# Shaping a minibinder for a Rickettsia transposase

The target is a transposase, or possibly one domain of it, from an unclassified Rickettsia.

Target sequence: MNYISIYLNFCLDKGDHLTIDESEELKEKVKILETVPGIGKCLATKLISFVPELGDKNYSSNELSAIVGIAPYARDSGNKQGRRFIRGGRKIPRDALYMAVLTGKNGFQYLKTLYNRLVNNFKPKKVAIVACMRKLLEVCHKLIQQKRCFII

Starting 90-residue minibinder: SEEEEDNLEFFQANIGKIQKLVAIILKDKKLAKKAKKKMKKAEKKAKKNPKEADKIHTDAQREIAEENPELKKIWDELMKDKEERRKRRQ

Predicted structure:
Amino acid sequence: MNYISIYLNFCLDKGDHLTIDESEELKEKVKILETVPGIGKCLATKLISFVPELGDKNYSSNELSAIVGIAPYARDSGNKQGRRFIRGGRKIPRDALYMAVLTGKNGFQYLKTLYNRLVNNFKPKKVAIVACMRKLLEVCHKLIQQKRCFII
Amino acid sequence: SEEEEDNLEFFQANIGKIQKLVAIILKDKKLAKKAKKKMKKAEKKAKKNPKEADKIHTDAQREIAEENPELKKIWDELMKDKEERRKRRQ
Repeated sequence: MNYISIYLNFCLDKGDHLTIDESEELKEKVKILETVPGIGKCLATKLISFVPELGDKNYSSNELSAIVGIAPYARDSGNKQGRRFIRGGRKIPRDALYMAVLTGKNGFQYLKTLYNRLVNNFKPKKVAIVACMRKLLEVCHKLIQQKRCFII
Repeated sequence: SEEEEDNLEFFQANIGKIQKLVAIILKDKKLAKKAKKKMKKAEKKAKKNPKEADKIHTDAQREIAEENPELKKIWDELMKDKEERRKRRQ
């Protein structure tokens, strides 16, 4: 993948609200997320780089789920042209959350319980994974806001 | 893949310069509009030519960087590091 092009397109679609993070600030946030089961350096970097709203107190977890494209009713449900491109989903962070859930749900007891409950209630496995992705995103958002590591 | 991990490592190592490059583009509304048009054209062309997608995107970035001397300087530094990383991994 050409990550410069992906990042440039992302920022052009947002317009004037480019947040410029120093390389050291990015590294701190990456270290926080690396403590979450299923999130390594690669996936954490993808999440922080392509969801700059992560940890921003002006965004709810539900808003972030819609932005990433994992909200229950949020496919292309954006209300403005610019936000529609962002709300049309962000493939890189969505794929990162998916892989993080597959890799780490057994080490993250809440996600394991959530997944099993949904599957035991006859939900498709994909639906259960997406529900876990939303919860994982919420946890990442709170950890970054609070500048604290995950506690198993 | 090993190539994908290398691409992300290059991006992560240079994110400060990449963010600065993007900030300069967004600061100039005329340049931002040009960049958006060039990137859309590159994306369509890359879909038709998957084997050359990285070159197509890189060429579009070069064209954008040539609009501003400060951008060109940053972009040249990025491409120098990219080439150095490629040589180390051969």

Every structure here is computed, and each verdict on binding is a prediction drawn from the modeled interface rather than a measurement.

The binder's first helix makes most of the contacts, running from target Tyr3 and Lys46, past Ile4 and Tyr7, to Cys11 and Leu12. Helix 2 rests against target Leu8 and Leu12, while helix 3 hydrogen-bonds to target Asn2 and Ser5. Each variant is compared with the parent sequence, the best design so far.

## 1. F11V and Q19F

Problem: Binder Phe11 lies against target Tyr3, Tyr7, Ser49 and Phe50, while Gln19 hydrogen-bonds to target Tyr7 and the Asp21 backbone. What do F11V and Q19F do?

Solution: Computed binding goes down, and no reliable pose emerges. Losing either the ring at 11 or the hydrogen bonds at 19 could contribute.

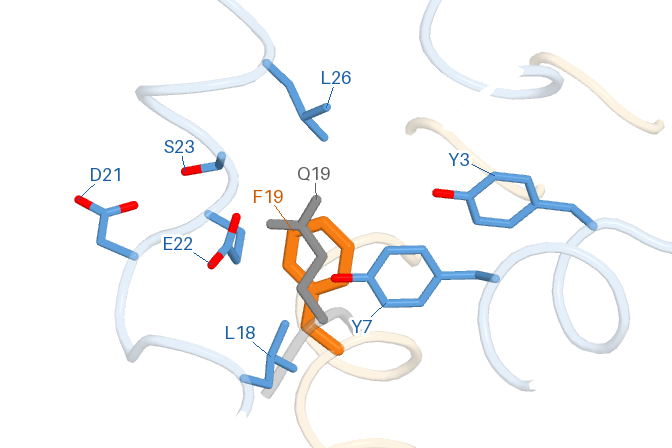
Q19F near target Tyr7 and Asp21, with the old side chain gray, the new one orange and target residues blue. Dashes in these pictures mark polar contacts in a single prediction; the text goes by what most predictions agree on, which may be fewer bonds.

## 2. F10M, L26M and D54N

Problem: Binder Phe10 touches target Ile4, Leu26 meets target Cys11 and Leu12, and Asp54 hydrogen-bonds to target Asn2. How do F10M, L26M and D54N fare?

Solution: Predicted binding is essentially unchanged, so the parent sequence stays. Met10 and Asn54 keep the old partners, while Met26 trades target Leu12 for the Gly15–His17 loop. The replacements appear to do comparable work.

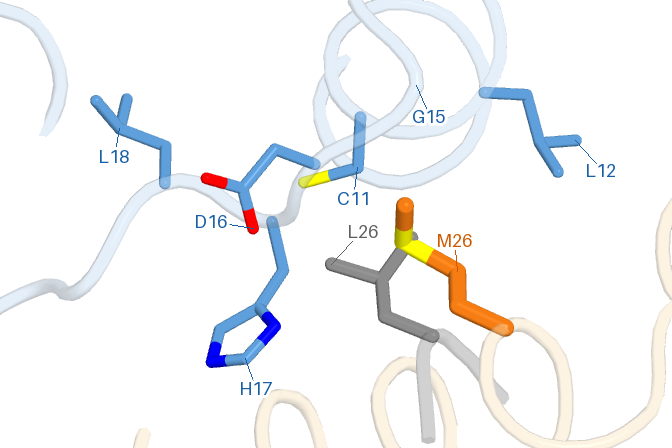
L26M beside target Cys11, Leu12 and His17.

## 3. V22A and E43V

Problem: Binder Val22 sits among target Tyr7, Leu8 and Cys11, and Glu43 grazes target Asn9. What follows from V22A and E43V?

Solution: Computed binding holds about level, and neither substitution is kept. Ala22 reaches only target Cys11, Val43 remains peripheral, and some packing elsewhere disappears. The contacts do not explain why this is tolerated.

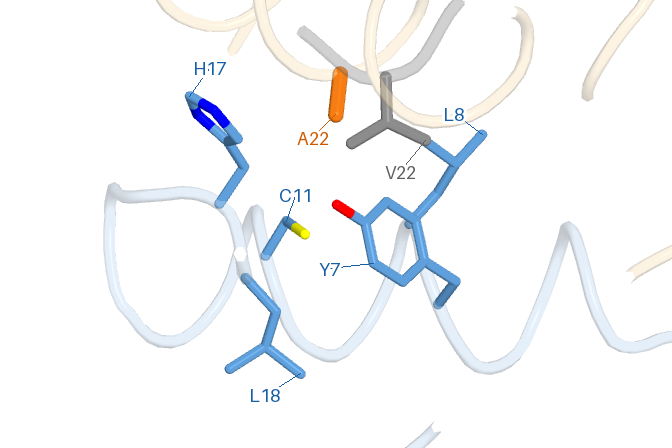
V22A facing target Tyr7, Leu8 and Cys11.

## 4. Q12Y and Q61F

Problem: Binder Gln12 touches target Thr45, while Gln61, on helix 3, meets target Ile4 and hydrogen-bonds to Asn2 and Ser5. What happens with Q12Y and Q61F?

Solution: The pair gives a predicted gain and enters the parent sequence. Tyr12 spreads across target Lys27, Val30, Lys41 and Thr45. Phe61 gives up the hydrogen bonds and lies against target Ile4 and Leu8. Both rings probably bury more nonpolar surface, including the lysines' hydrocarbon stems, though neither can be credited alone.

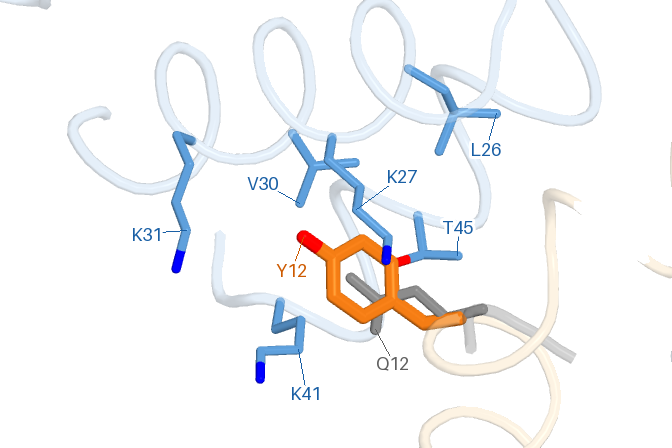
Q12Y among target Lys27, Val30, Lys41 and Thr45.

## 5. N7D, F11Y and Q19M

Problem: Binder Asn7 and Gln19 hydrogen-bond to the target backbone at Met1 and Asp21, respectively, and Phe11 sits among target Tyr3, Ile4, Tyr7, Thr45 and Ser49. What comes of N7D, F11Y and Q19M?

Solution: Computed binding goes up, and all three carry forward. Asp7 hydrogen-bonds to the backbone of target Met1, Asn2 and Tyr3. Tyr11 keeps its packing and adds a hydrogen bond to target Ser49, while Met19 meets target Ile20 and Leu26. Helix 4 now reaches target Met1, although binder Asp54 and Thr58 lose their bonds to target Asn2. Aspartate suits the exposed backbone amides where a helix begins, which may be part of the benefit.

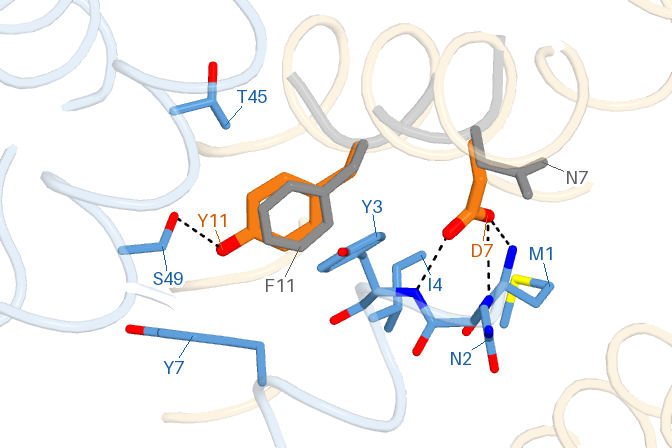
F11Y and N7D with target Met1, Asn2, Tyr3 and Ser49.

## 6. Y11N, Y12R and W75Y

Problem: Binder Tyr11 bonds to target Ser49, Tyr12 covers the patch around target Val30, and Trp75 touches target Met1. How does the design respond to Y11N, Y12R and W75Y?

Solution: The predicted loss is large, with no dependable pose. Removing adjacent rings probably strips out central packing, and arginine may be repelled by target Lys27 and Lys41.

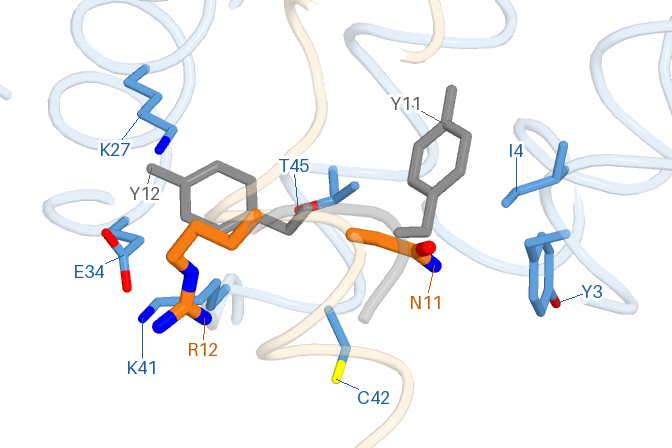
Y11N and Y12R, overlaid on the parent's pose, near target Tyr3, Lys27 and Lys41.

## 7. E5L, Y12M and F61Q

Problem: Binder Glu5 brushes target Cys42, Tyr12 spans target Lys27, Val30, Lys41 and Thr45, and Phe61 contacts target Met1, Ile4 and Leu8. Where do E5L, Y12M and F61Q lead?

Solution: Computed binding drops sharply. Leu5 finds no steady partner, Met12 misses target Lys27 and Val30, and Gln61 regains its bonds to target Asn2 and Ser5. Those bonds apparently cannot make up for the lost aromatic packing.

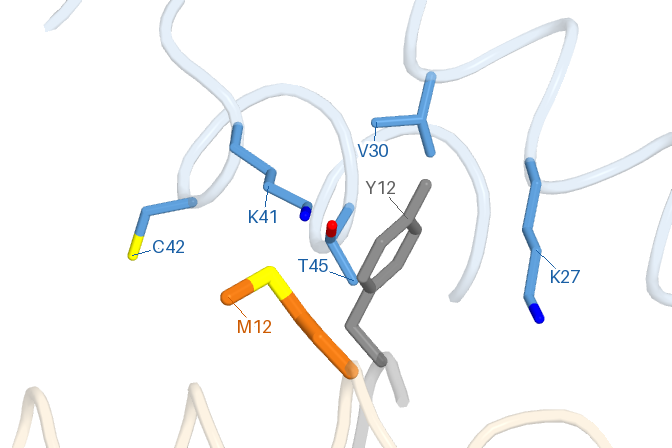
Y12M with target Lys27, Val30, Lys41 and Thr45.

## 8. I15V and K36E

Problem: Binder Ile15 rests on target Leu26, and Lys36 skims target Leu12 and Asp13. What is the effect of I15V and K36E?

Solution: The pair is computed to be strongly unfavorable, and the binder cannot be placed reliably. The shorter valine may leave a gap, while glutamate may repel target Asp13.

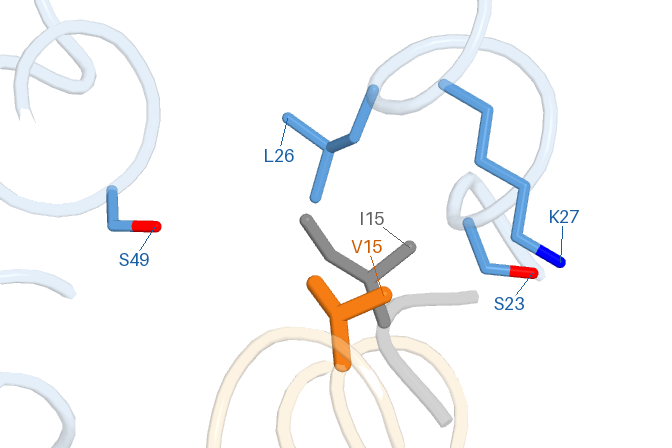
I15V near target Ser23, Leu26 and Lys27.

## 9. F10W and M39F

Problem: Binder Phe10 contacts target Ile4, and Met39, on helix 2, meets target Ser5 and Leu8. What changes with F10W and M39F?

Solution: They are predicted to diminish binding greatly. Trp10 adds target Met1, but Phe39 loses target Ser5, and binder Asp7 no longer packs against target Asn2 and Tyr3. The extra bulk may disturb the fit around the target's N-terminus.

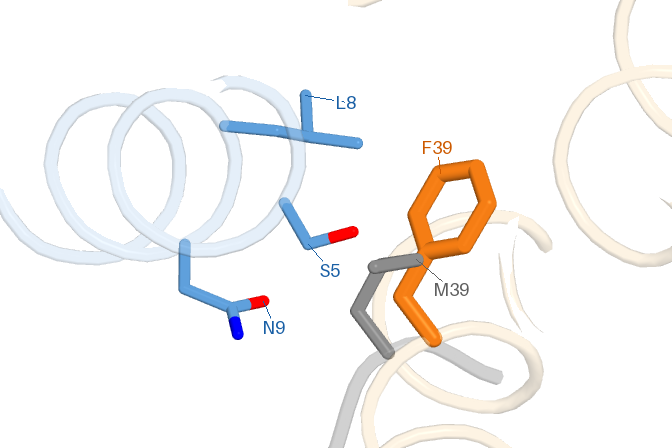
M39F beside target Ser5, Leu8 and Asn9.

## 10. I18Y and H57Q

Problem: Binder Ile18 touches target Ile4, while His57 hydrogen-bonds to target Asn2 and Ser5. How do I18Y and H57Q compare?

Solution: Computed binding falls steeply. Tyr18 adds contact with target Tyr7, but Gln57 only rests against target Ser5. Binder Glu4 also loses its salt bridge to target Lys46, and binder Asp7 loses some backbone bonds. The disrupted polar network probably outweighs the added packing.

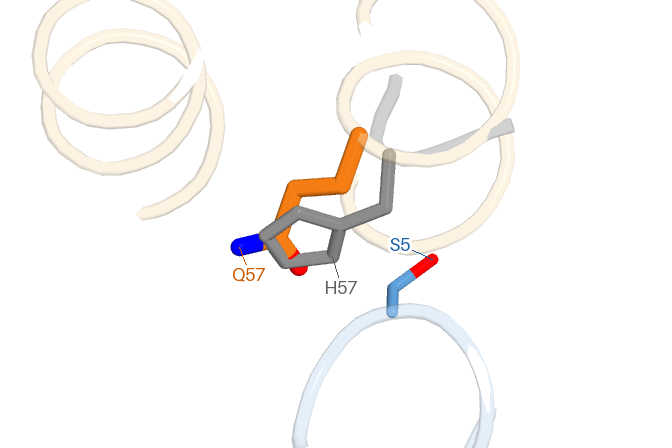
H57Q at target Ser5, with the old binder overlaid on the new pose.

## 11. E4Q and K36E

Problem: Binder Glu4 hydrogen-bonds to target Tyr3 and pairs with Lys46, while binder Lys36 sits at the edge of target Leu12 and Asp13. What do E4Q and K36E bring?

Solution: The result is a predicted loss. Neutral Gln4 forms no salt bridge and scarcely reaches target Tyr3. Glu36 touches target Leu12 but puts negative charge near Asp13. Poorer charge matching at either site is a plausible cause.

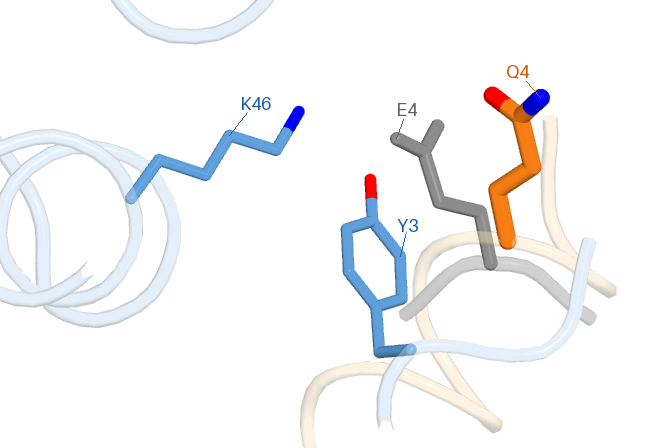
E4Q with target Tyr3 and Lys46.

## 12. F10Y and Y12S

Problem: Binder Phe10 lies on target Ile4, and Tyr12 fills the space around target Val30 and Thr45. What happens under F10Y and Y12S?

Solution: Computed binding goes far down, leaving no trustworthy pose. Serine is probably too small to cover the patch. Each variant that removes Tyr12 has brought a large predicted loss, although none changes it alone.

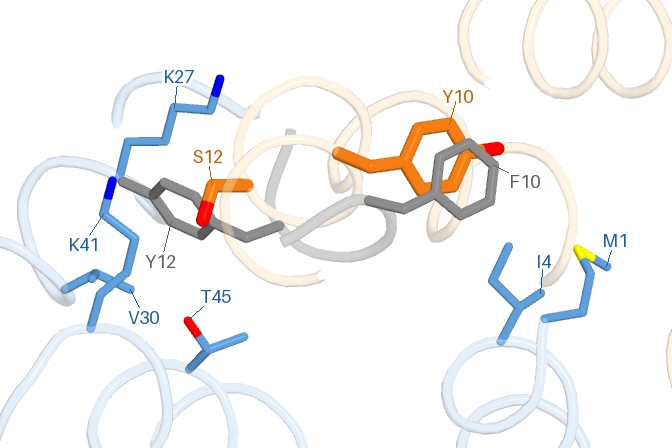
Y12S and F10Y, overlaid on the parent's pose, near target Ile4, Val30 and Thr45.

## 13. I15N, I18R and H57L

Problem: Binder Ile15 and Ile18 contact target Leu26 and Ile4, respectively, and His57 bonds to target Asn2 and Ser5. How do I15N, I18R and H57L play out?

Solution: This combination is computed to be highly unfavorable, and its pose is uncertain. The chemistry is likely mismatched, with polar groups facing nonpolar partners and a leucine unable to replace histidine's hydrogen bonds.

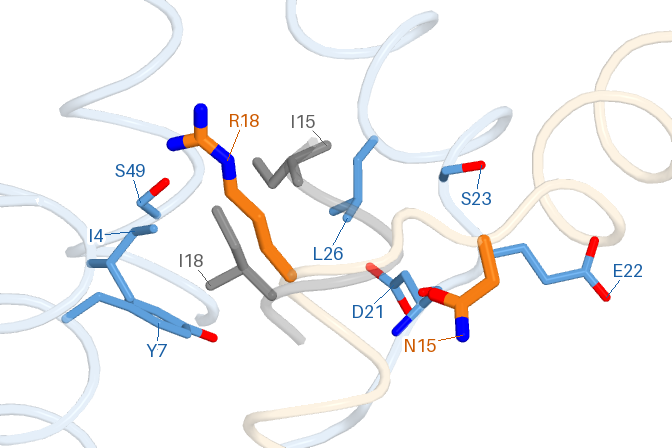
I18R and I15N, overlaid on the parent's pose, near target Ile4, Tyr7 and Leu26.

## 14. L26F and A32M

Problem: Binder Leu26 leans on target Leu12, which binder Ala32 only just reaches. What do L26F and A32M do?

Solution: They are predicted to boost binding, and both join the parent sequence. Phe26 covers target Cys11, Leu12 and the Gly15–His17 loop, while Met32 settles against target Leu12. Met26 reaches that loop in variant 2 without a predicted gain, so the benefit may come from the rigid ring, fuller burial of target Leu12, or both.

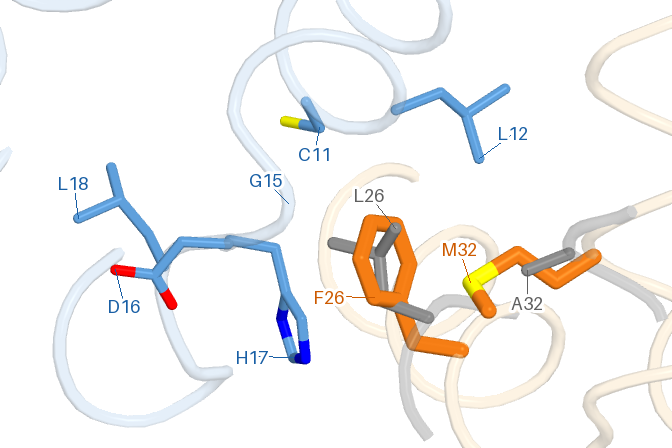
L26F and A32M around target Cys11, Leu12 and His17.

## 15. E5M, L78F and K82E

Problem: Binder Glu5 touches target Cys42, while on helix 4 Leu78 grazes target Ile4 and Lys82 meets target Met1. What results from E5M, L78F and K82E?

Solution: A large predicted loss leaves the parent sequence in place. Met5 and Glu82 keep the old partners, and Phe78 presses against target Met1 and Ile4. However, binder Phe10 loses target Ile4, and binder Asp7 loses its bond to the target Tyr3 backbone. The new ring may crowd this corner, though the charge changes could also matter.

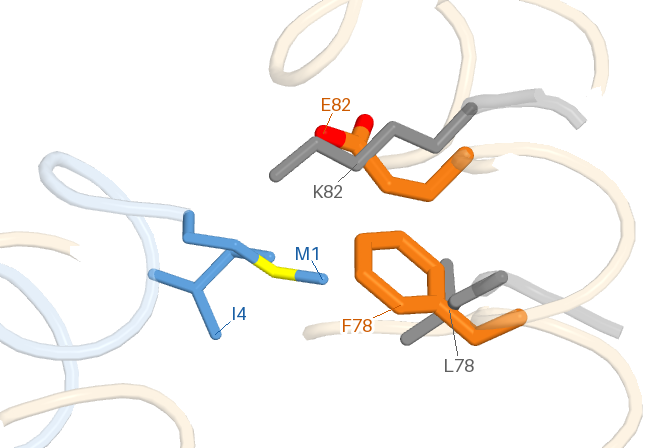
L78F and K82E beside target Met1 and Ile4.

## The final design and what the target wants

Variant 14 is the best overall, with computed binding far above the start and a confidently modeled interface. It carries N7D, F11Y, Q12Y, Q19M, L26F, A32M and Q61F.

Final sequence: SEEEEDDLEFYYANIGKIMKLVAIIFKDKKLMKKAKKKMKKAEKKAKKNPKEADKIHTDAFREIAEENPELKKIWDELMKDKEERRKRRQ

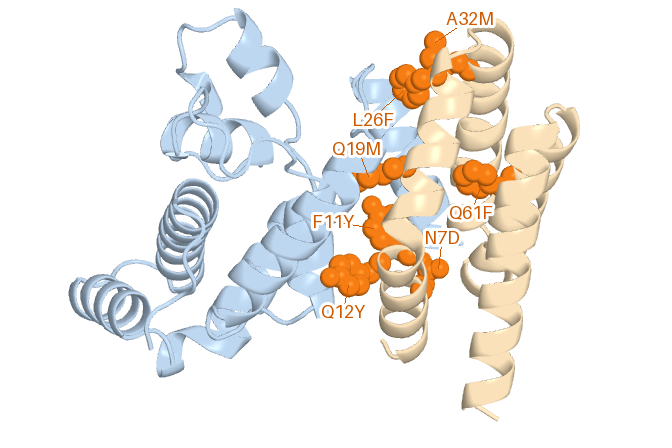
The final complex, with the target pale blue, the binder pale orange and side chains that differ from the start as orange spheres.

Because substitutions come in groups, individual preferences are inferred. The predictions favor an interface carried by binder helix 1: tyrosine at 11 toward target Ser49, tyrosine at 12 over target Val30, isoleucines at 15 and 18, methionine at 19, and phenylalanine at 26 against the target loop. Binder Met32 and Phe61 add nonpolar cover over target Leu12, Ile4 and Leu8.

They also favor well-placed polar groups on the binder: Glu4 opposite target Lys46, Asp7 at the target's N-terminal backbone, and His57 beside target Asn2 and Ser5. They argue against removing the rings at binder positions 11 and 12, making 15 and 18 polar, placing an acid near target Asp13, or adding bulk at binder positions 10, 39 and 78.